# Nanobody design against UPF0250 protein CBE42_06990

The target, a protein from Gammaproteobacteria: MNTENESLIDFPCDFPIKVIGKSDSDIDEHVVGILLKYVSTIYEGAVRSRRSKNGNYVALTITIKVTSQTQLDQIYQALGASDRVVMIL

The starting nanobody: EVQLVESGGGVVQPGGSLRLSCAASGSVTSINLAAWYRQAPGKQRELVALILSSGDTDSADSVKGRFTISRVNAKDTVYLQMNSLRPEDTALYYCYMYQKLRGRFYAYWGQGTLVTVSS

In silico complex, binder last:
């Protein structure tokens, strides 16, 4: 997504960013640090995590307030650039 | 409960320096990520710098090379050293702390400290 004319999302909204990362002690902090560059806060209770069945991966859901499609696209690009993020859902 | 208390703001001439500090009250036992935000009049609040529990830091392009975030282990005190200040740095500066504790996530904000850079 790279133009505001293609967005069907009503902004501002609460948006659940879902990522899969490799299981290590700091994956949640790493992802939070990326998101904080694009949002004004990550609220208490916004972060949820779940380990995979084999324990090798962590699924993170982080609910953030997004104000535009451009912001959301920037977030996805930043997450995709991280070698600790395996997949963005 | 936990309160963040910022200090060190003030009025300074362009080219000057200030050091902001932020302390968590209430016997906080560990903070994972800490950050400084700022909000100038009529603008949205923006990230200035962050520091991870690892000690790794990052900062906004507009302040790179001029501002340095640091933290003191064991006290959960966070500093922002602000050098080569410009009028554009005038803003209310907020401390933010992120904590993961027993599987729960906490976020804390300070009330802010004002920095005014004027000639």
């Amino acid at each position: 997504m790279n133009t505001e004319n293609e967005s069907l999302i009503d902004f501002p909204c609460d948006f659940p960013i879902k990522v899969i990362g490799k299981s290590d002690s700091d994956i949640d902090e790493h992802v939070v640090g990326i998101l904080l560059k694009y949002v004004s806060t990550i609220y208490e209770g916004a972060v949820r995590s779940r380990r995979s069945k084999n324990g090798n991966y962590v699924a993170l859901t982080i609910t953030i307030k997004v104000t535009s499609q451009t912001q959301l696209d920037q977030i996805y690009q930043a997450l995709g650039a991280s070698d600790r993020v395996v997949m963005i859902l | 409960e936990v309160q963040l208390v910022e200090s060190g703001g003030g009025v300074v001439q362009p080219g000057g320096s200030l050091r902001l500090s932020c302390a968590a009250s209430g016997s906080v036992t560990s903070i994972n990520l800490a950050a400084w935000y700022r909000q100038a009049p009529g603008k949205q609040r923006e990230l200035v710098a962050l520091i991870l529990s690892s000690g790794d830091t990052d900062s906004a392009d507009s302040v790179k090379g001029r501002f340095t975030i640091s933290r003191v282990n064991a006290k959960d005190t966070v500093y922002l050293q602000m050098n080569s200040l410009r009028p554009e740095d005038t803003a209310l500066y907020y401390c933010y702390m992120y904590q993961k504790l027993r599987g729960r996530f906490y976020a804390y904000w300070g009330q802010g400290t004002l920095v005014t850079v004027s000639s």

The site spans a helical stretch of the target (D28 to K37), a loop (S40 to A46) and a strand (V47 to S49). The binder meets it with all three CDRs and several framework residues.

All structures and outcomes are computed, with each change in binding reflecting how a structure predictor rates the variant's interface. Each step makes substitutions in the template, the best binder so far. Numbering is sequential along each chain, not by an antibody scheme.

## 1. K100->L

Per the model, binding falls sharply after K100->L. In the template, this CDR3 lysine packs against target D28 and forms a salt bridge with it. Leucine cannot pair with the charge, and the variant has no reliable pose, which suggests that the starting interface depends on that bridge. K100 stays.

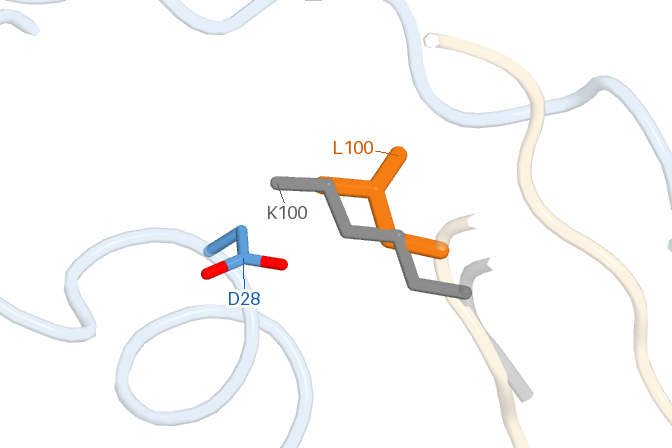
K100->L beside target D28, with the old side chain gray, the new one orange and the target blue. In every panel, a dashed line is a polar contact in that particular model; the description keeps to bonds found in a majority of the models.

## 2. F105->N and A107->V

In this model, F105->N with A107->V appears to improve binding. F105 in CDR3 rests on target D28 and V47. Asparagine keeps the V47 contact and hydrogen-bonds to the target backbone at Y43, G45, A46 and V47, while its own backbone pairs with G45. Valine at 107, like alanine, only grazes the target loop.

A small amide suits exposed backbone and is the likelier source of the gain, though this step cannot separate the two substitutions. Both enter the template.

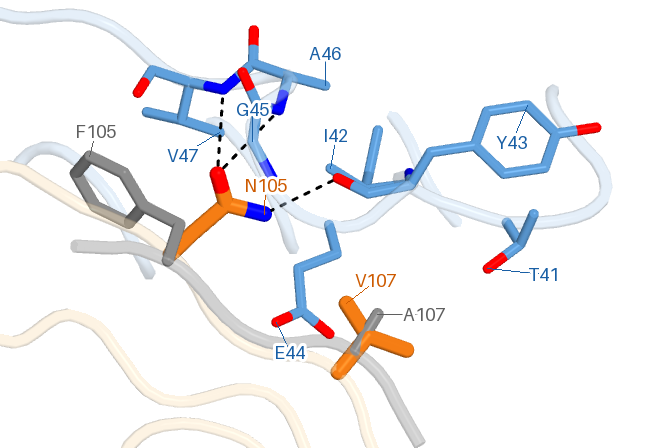
F105->N and A107->V along target residues T41 to V47.

## 3. Y98->R

Y98->R is worth a look because it severely impairs predicted binding. The CDR3 tyrosine hydrogen-bonds to target D28 and packs on E29, V32 and V47. Arginine might seem a match for those acids, but it instead lies against V32 and I42 and bonds to the I42 backbone, while binder Y96 loses its own bond there. A broad ring probably covers this partly hydrophobic patch better. Y98 stays.

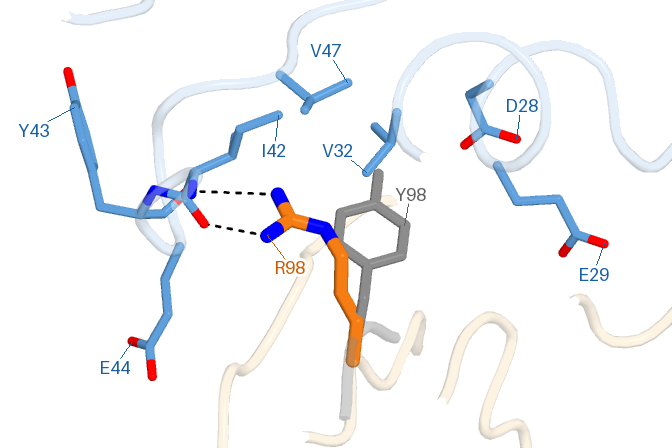
Y98->R among target D28, E29, V32, I42 and V47.

## 4. K100->L

Relative to the template, K100->L makes the predicted interaction much stronger. With N105 and V107 present, the lysine no longer forms a salt bridge to target D28; it packs there and hydrogen-bonds to target S49. Leucine packs against both.

The substitution that was so costly in step 1 now has no bridge to break, and the new backbone bonds at 105 may hold CDR3 well enough for nonpolar packing to pay off. L100 is carried forward.

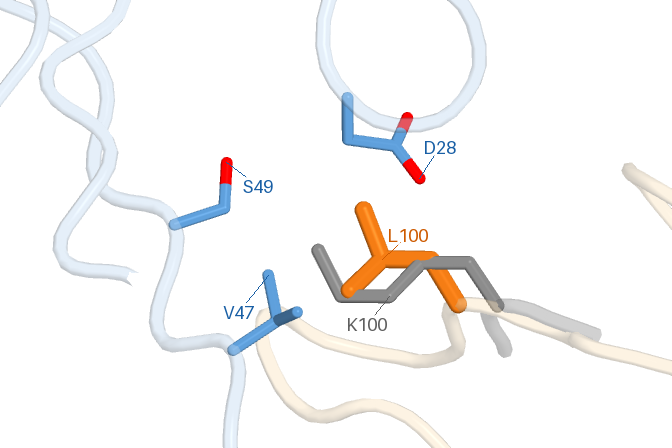
K100->L near target D28, V47 and S49.

## 5. D56->S

Per the model, D56->S moves binding neither up nor down. Neither aspartate nor serine at this CDR2 position makes a steady contact with the target, so removing the charge seems to matter little. The template keeps D56.

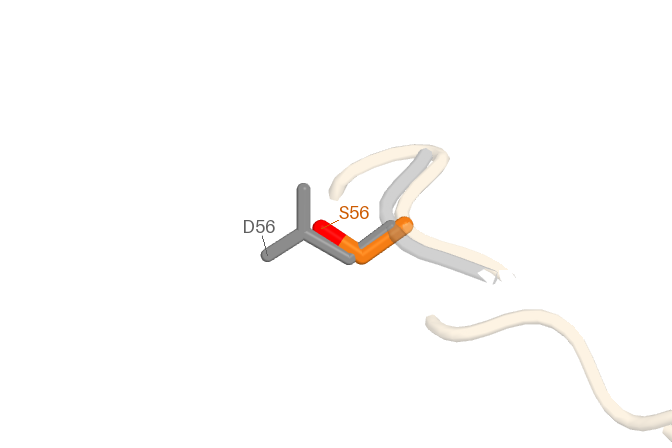
D56->S, with no target residue near enough to draw.

## 6. N105->F

In this model, N105->F leaves the binder far worse at binding. Phenylalanine cannot replace the amide's hydrogen bonds to the target backbone, and no dependable pose emerges. This single reversal shows that the template relies on N105. As in step 1, F105 and L100 together leave CDR3 with neither those bonds nor the salt bridge to target D28. N105 stays.

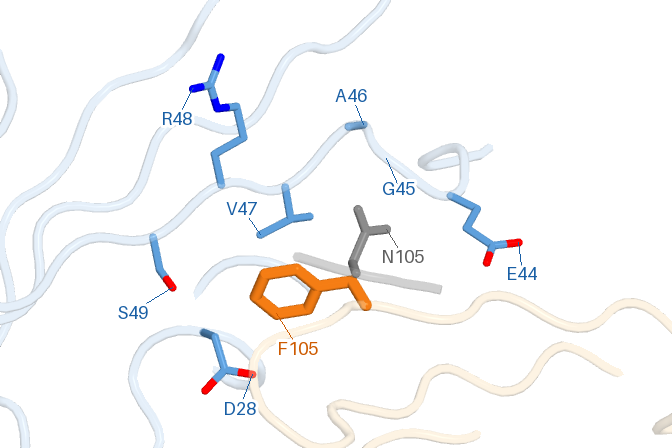
N105->F beside target D28 and E44 to S49.

## 7. L100->N

L100->N is instructive because it impairs predicted binding. Asparagine packs on target D28 and adds a hydrogen bond to it, but gives up leucine's packing on target S49. In this template, nonpolar bulk spanning both residues appears more useful than a polar bond to one. L100 stays.

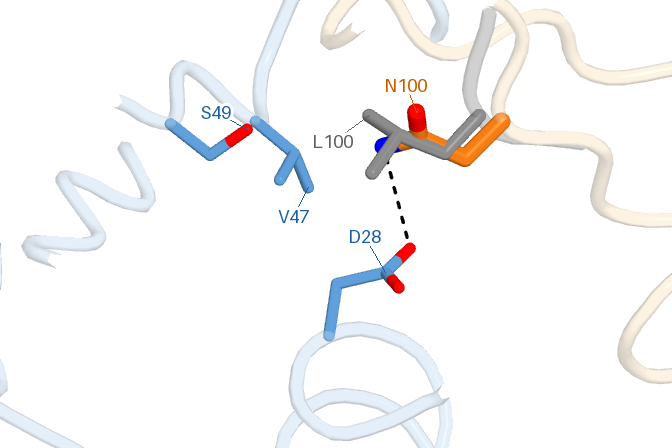
L100->N near target D28, V47 and S49.

## 8. L33->I and V107->H

Relative to the template, L33->I with V107->H makes the predicted interaction much weaker. L33 in CDR1 packs on V32 and L36 of the target helix. V107 by now packs on target Y43 and E44, with a backbone hydrogen bond to E44. Isoleucine branches closer to the backbone and histidine is larger and more polar, so either could disturb the fit. The model cannot place the variant with confidence, and neither is kept.

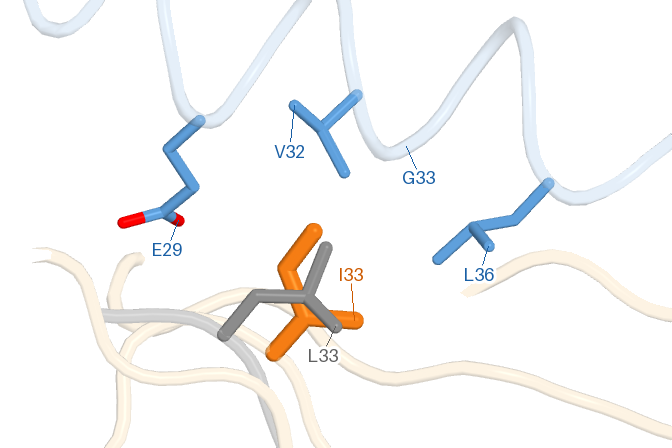
L33->I facing target E29, V32, G33 and L36.

## 9. L100->P and V107->K

Per the model, binding drops steeply after L100->P and V107->K, and the pose becomes uncertain. Proline restricts the CDR3 backbone and lacks leucine's reach toward target D28 and S49. Lysine puts a long, charged chain where valine sits against target Y43 and E44. The nearby acid evidently does not rescue the pair, and the template stands.

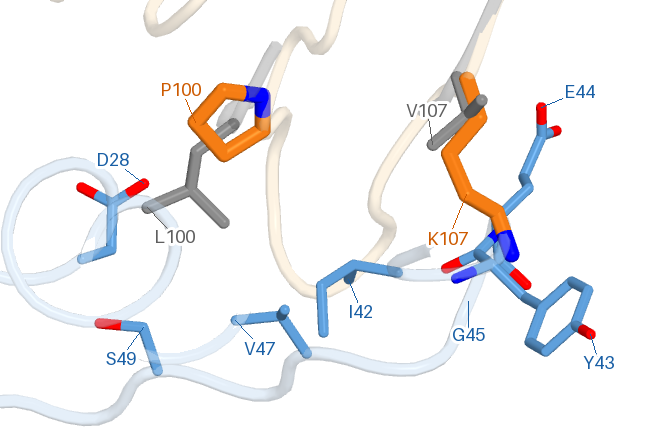
L100->P and V107->K laid onto the earlier design's pose, near target D28, Y43, E44 and S49.

## 10. L52->R and N105->V

In this model, L52->R with N105->V appears to weaken binding greatly. In CDR2, arginine extends leucine's packing on target E29 to H30 and bonds to the backbone of both. Valine at 105 packs on target E44 and V47 but loses all of asparagine's hydrogen bonds. That loss is the more plausible cause given step 6, although arginine may contribute. Both are dropped.

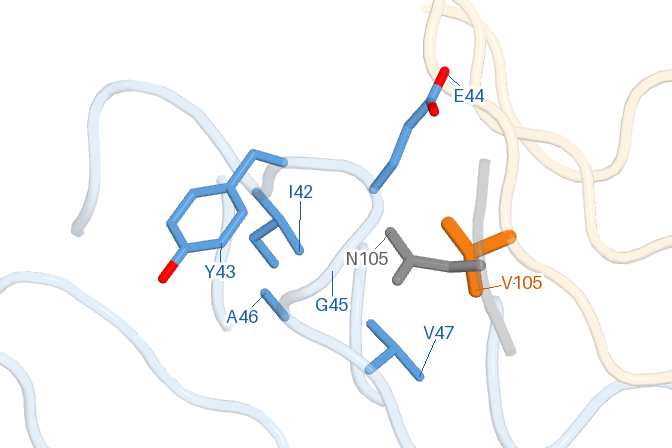
N105->V along target residues I42 to V47.

## 11. D58->Q

D58->Q is worth noting because it leaves predicted binding about the same. The CDR2 aspartate packs on target K37 and forms a salt bridge with it, whereas glutamine only brushes target G33, I34 and K37. The bridge therefore looks dispensable, perhaps because water competes for such charges. The template keeps D58.

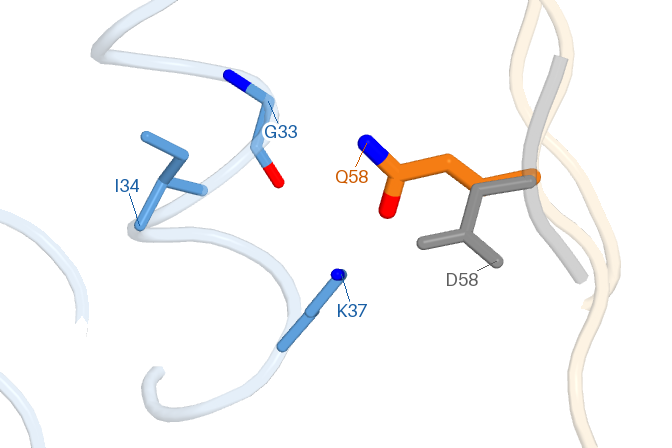
D58->Q near target G33, I34 and K37.

## 12. D58->E and G103->A

Relative to the template, D58->E with G103->A makes the predicted interaction weaker. Glutamate preserves the salt bridge to target K37 but not the packing. Alanine in CDR3 retains glycine's backbone bond with target S49 and now packs on that serine, while binder L100 loses contact with it. Since position 58 tolerates glutamine, crowding by the new methyl group is the likelier cause. Neither is kept.

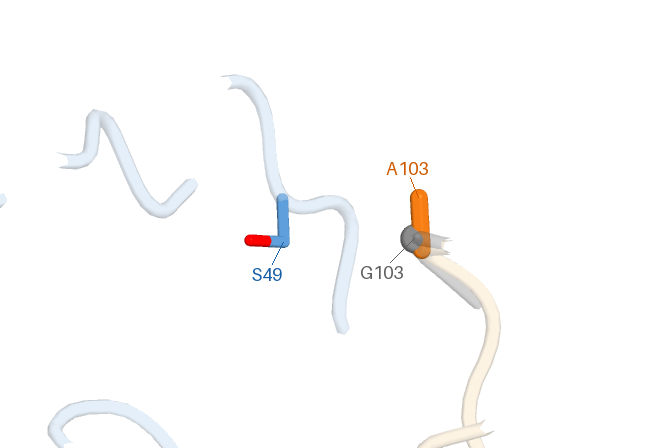
G103->A beside target S49.

## 13. L33->Y and V107->H

Per the model, L33->Y with V107->H sends binding far downward and yields no trustworthy pose. Tyrosine may be too large for leucine's place against target V32 and L36. However, histidine again replaces the valine beside target Y43 and E44, and it could account for both this result and step 8. The template is unchanged.

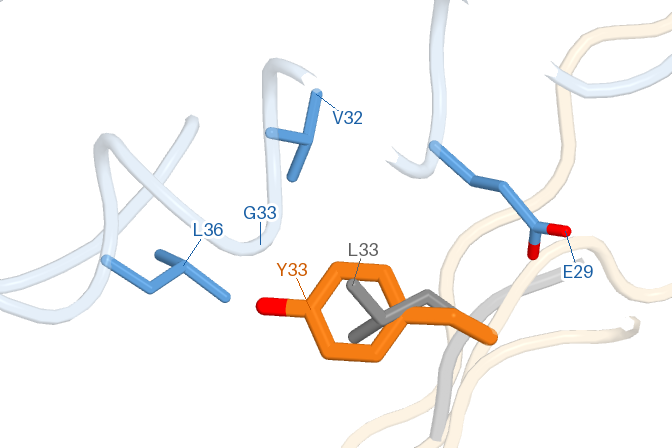
L33->Y laid onto the earlier design's pose, facing target E29, V32, G33 and L36.

## 14. L52->I and Y98->W

In this model, L52->I with Y98->W leaves the binder better at binding. Isoleucine packs on target H30 as well as E29. Tryptophan gives up tyrosine's hydrogen bond to target D28 but keeps its packing on D28, E29, V32 and V47 and also reaches I42. Nearby, binder N32 and S54 gain hydrogen bonds to target E29 and D26, respectively, while binder S53 loses its backbone bond to E29.

Wider nonpolar coverage plausibly explains the gain, though neither substitution is tested alone. Both join the template.

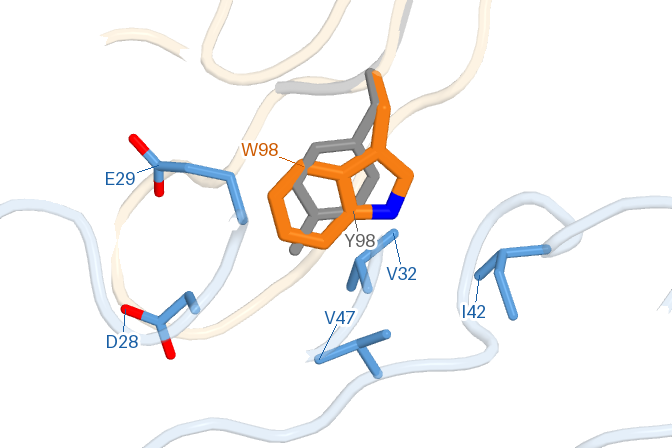
Y98->W against target D28, E29, V32, I42 and V47.

## 15. L33->T and Y106->E

L33->T with Y106->E merits a look because it badly impairs predicted binding, leaving no settled pose. Threonine offers target V32 and L36 less hydrophobic surface than leucine does. Glutamate replaces a CDR3 ring that packs on target E44 with a charge likely to repel it. Either could be responsible, and both are discarded.

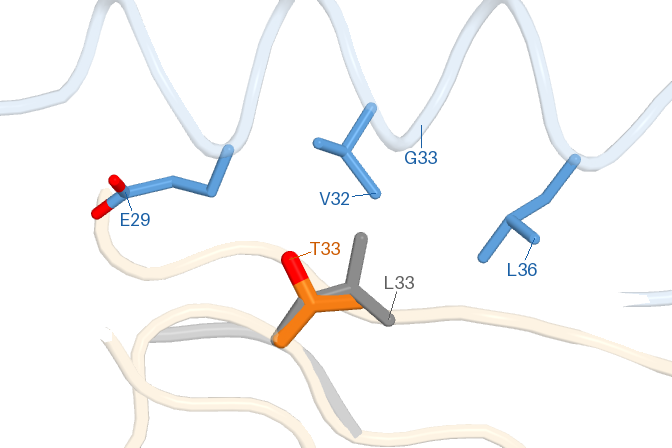
L33->T laid onto the earlier design's pose, near target E29, V32, G33 and L36.

## 16. I52->R and W98->V

Relative to the template, I52->R with W98->V makes the predicted interaction far weaker, and the model finds no convincing pose. Valine is too small to span the target surface that tryptophan covers, from D28 to I42 and V47. Arginine replaces compact packing on target E29 and H30 with a flexible, charged chain. As in step 10, its share of the loss is unresolved. I52 and W98 stay.

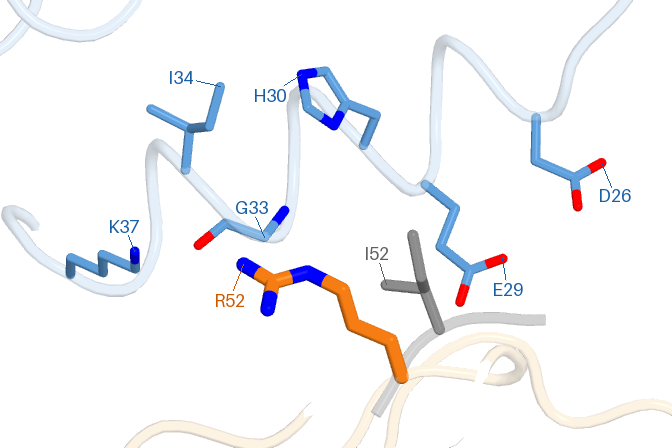
I52->R near target D26, E29, H30, G33 and K37.

## 17. Y96->T

Per the model, binding declines sharply after Y96->T. This CDR3 tyrosine hydrogen-bonds to the backbone of target I42, while threonine makes no steady target contact. Binder Y37, in the framework, also loses its bond to the target S40 backbone. Threonine has a hydroxyl too, but apparently lacks the length to deliver it to the loop. Y96 stays.

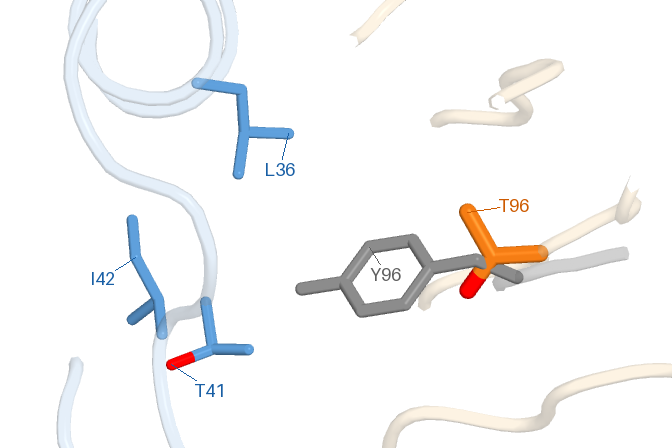
Y96->T near target L36, T41 and I42.

## 18. G103->A and Y106->I

In this model, G103->A with Y106->I appears to make binding much worse. This time alanine loses the backbone bond with target S49, and isoleucine only skims target E44, where tyrosine packs. Binder L100 again comes away from S49, and binder V107 loses its backbone bond to E44. CDR3 seems to loosen at several points, but the cause cannot be assigned to one substitution. Neither is kept.

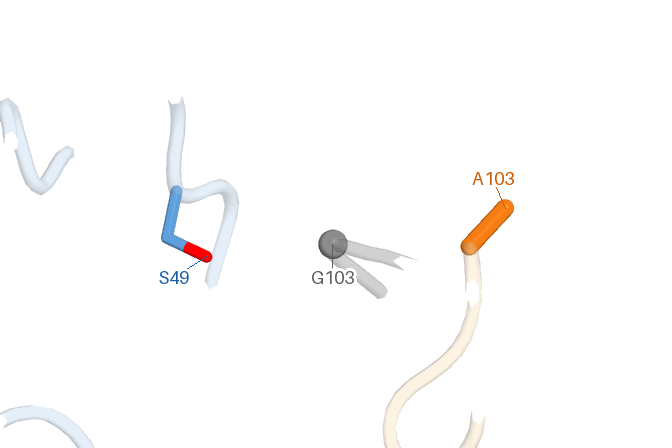
G103->A next to target S49.

## 19. D58->N and Y96->W

D58->N with Y96->W deserves a look because it impairs predicted binding. Asparagine gives up the salt bridge and hardly meets target K37. Tryptophan packs on target L36 and hydrogen-bonds to T41, but lacks tyrosine's bond to the I42 backbone. Steps 11 and 17 point to that missing backbone bond as the likelier cost. The template stands.

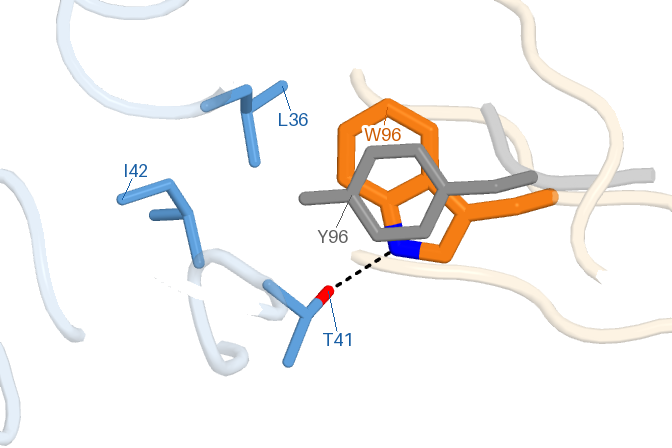
Y96->W near target L36, T41 and I42.

## The best design

The best design comes from step 14: EVQLVESGGGVVQPGGSLRLSCAASGSVTSINLAAWYRQAPGKQRELVALIISSGDTDSADSVKGRFTISRVNAKDTVYLQMNSLRPEDTALYYCYMWQLLRGRNYVYWGQGTLVTVSS

It carries L52->I, Y98->W, K100->L, F105->N and A107->V. Its modelled interface is confident, and it is predicted to bind far better than the starting nanobody.

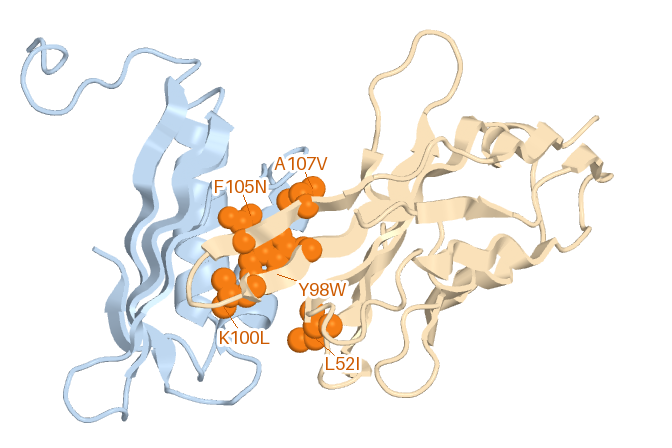
The final complex, with the target pale blue, the binder pale orange and the side chains that differ from the start as orange spheres.

## What the target wants

The predictions favor a binder that hydrogen-bonds to the exposed backbone of the target loop and strand. The best-supported side chains are a small amide at 105, reaching target Y43 and G45 to V47, and a tyrosine at 96, reaching target I42.

Beside these anchors, the predictions favor broad packing: a large aromatic at 98 over target V32, I42 and V47, and leucine at 100 across target D28 and S49. That leucine helps only in the background containing N105.

Evidence from paired substitutions is less certain. It supports keeping L33 and I52 against the target helix, a glycine at 103 beside target S49, and Y106 and V107 against target E44. Positions 56 and 58 tolerate serine and glutamine, respectively.

The changes to avoid, by these predictions, are a hydrophobic residue at 105, a short side chain at 96, and arginine at 98. Although the site is acidic, no variant that adds a positive charge improves on its template.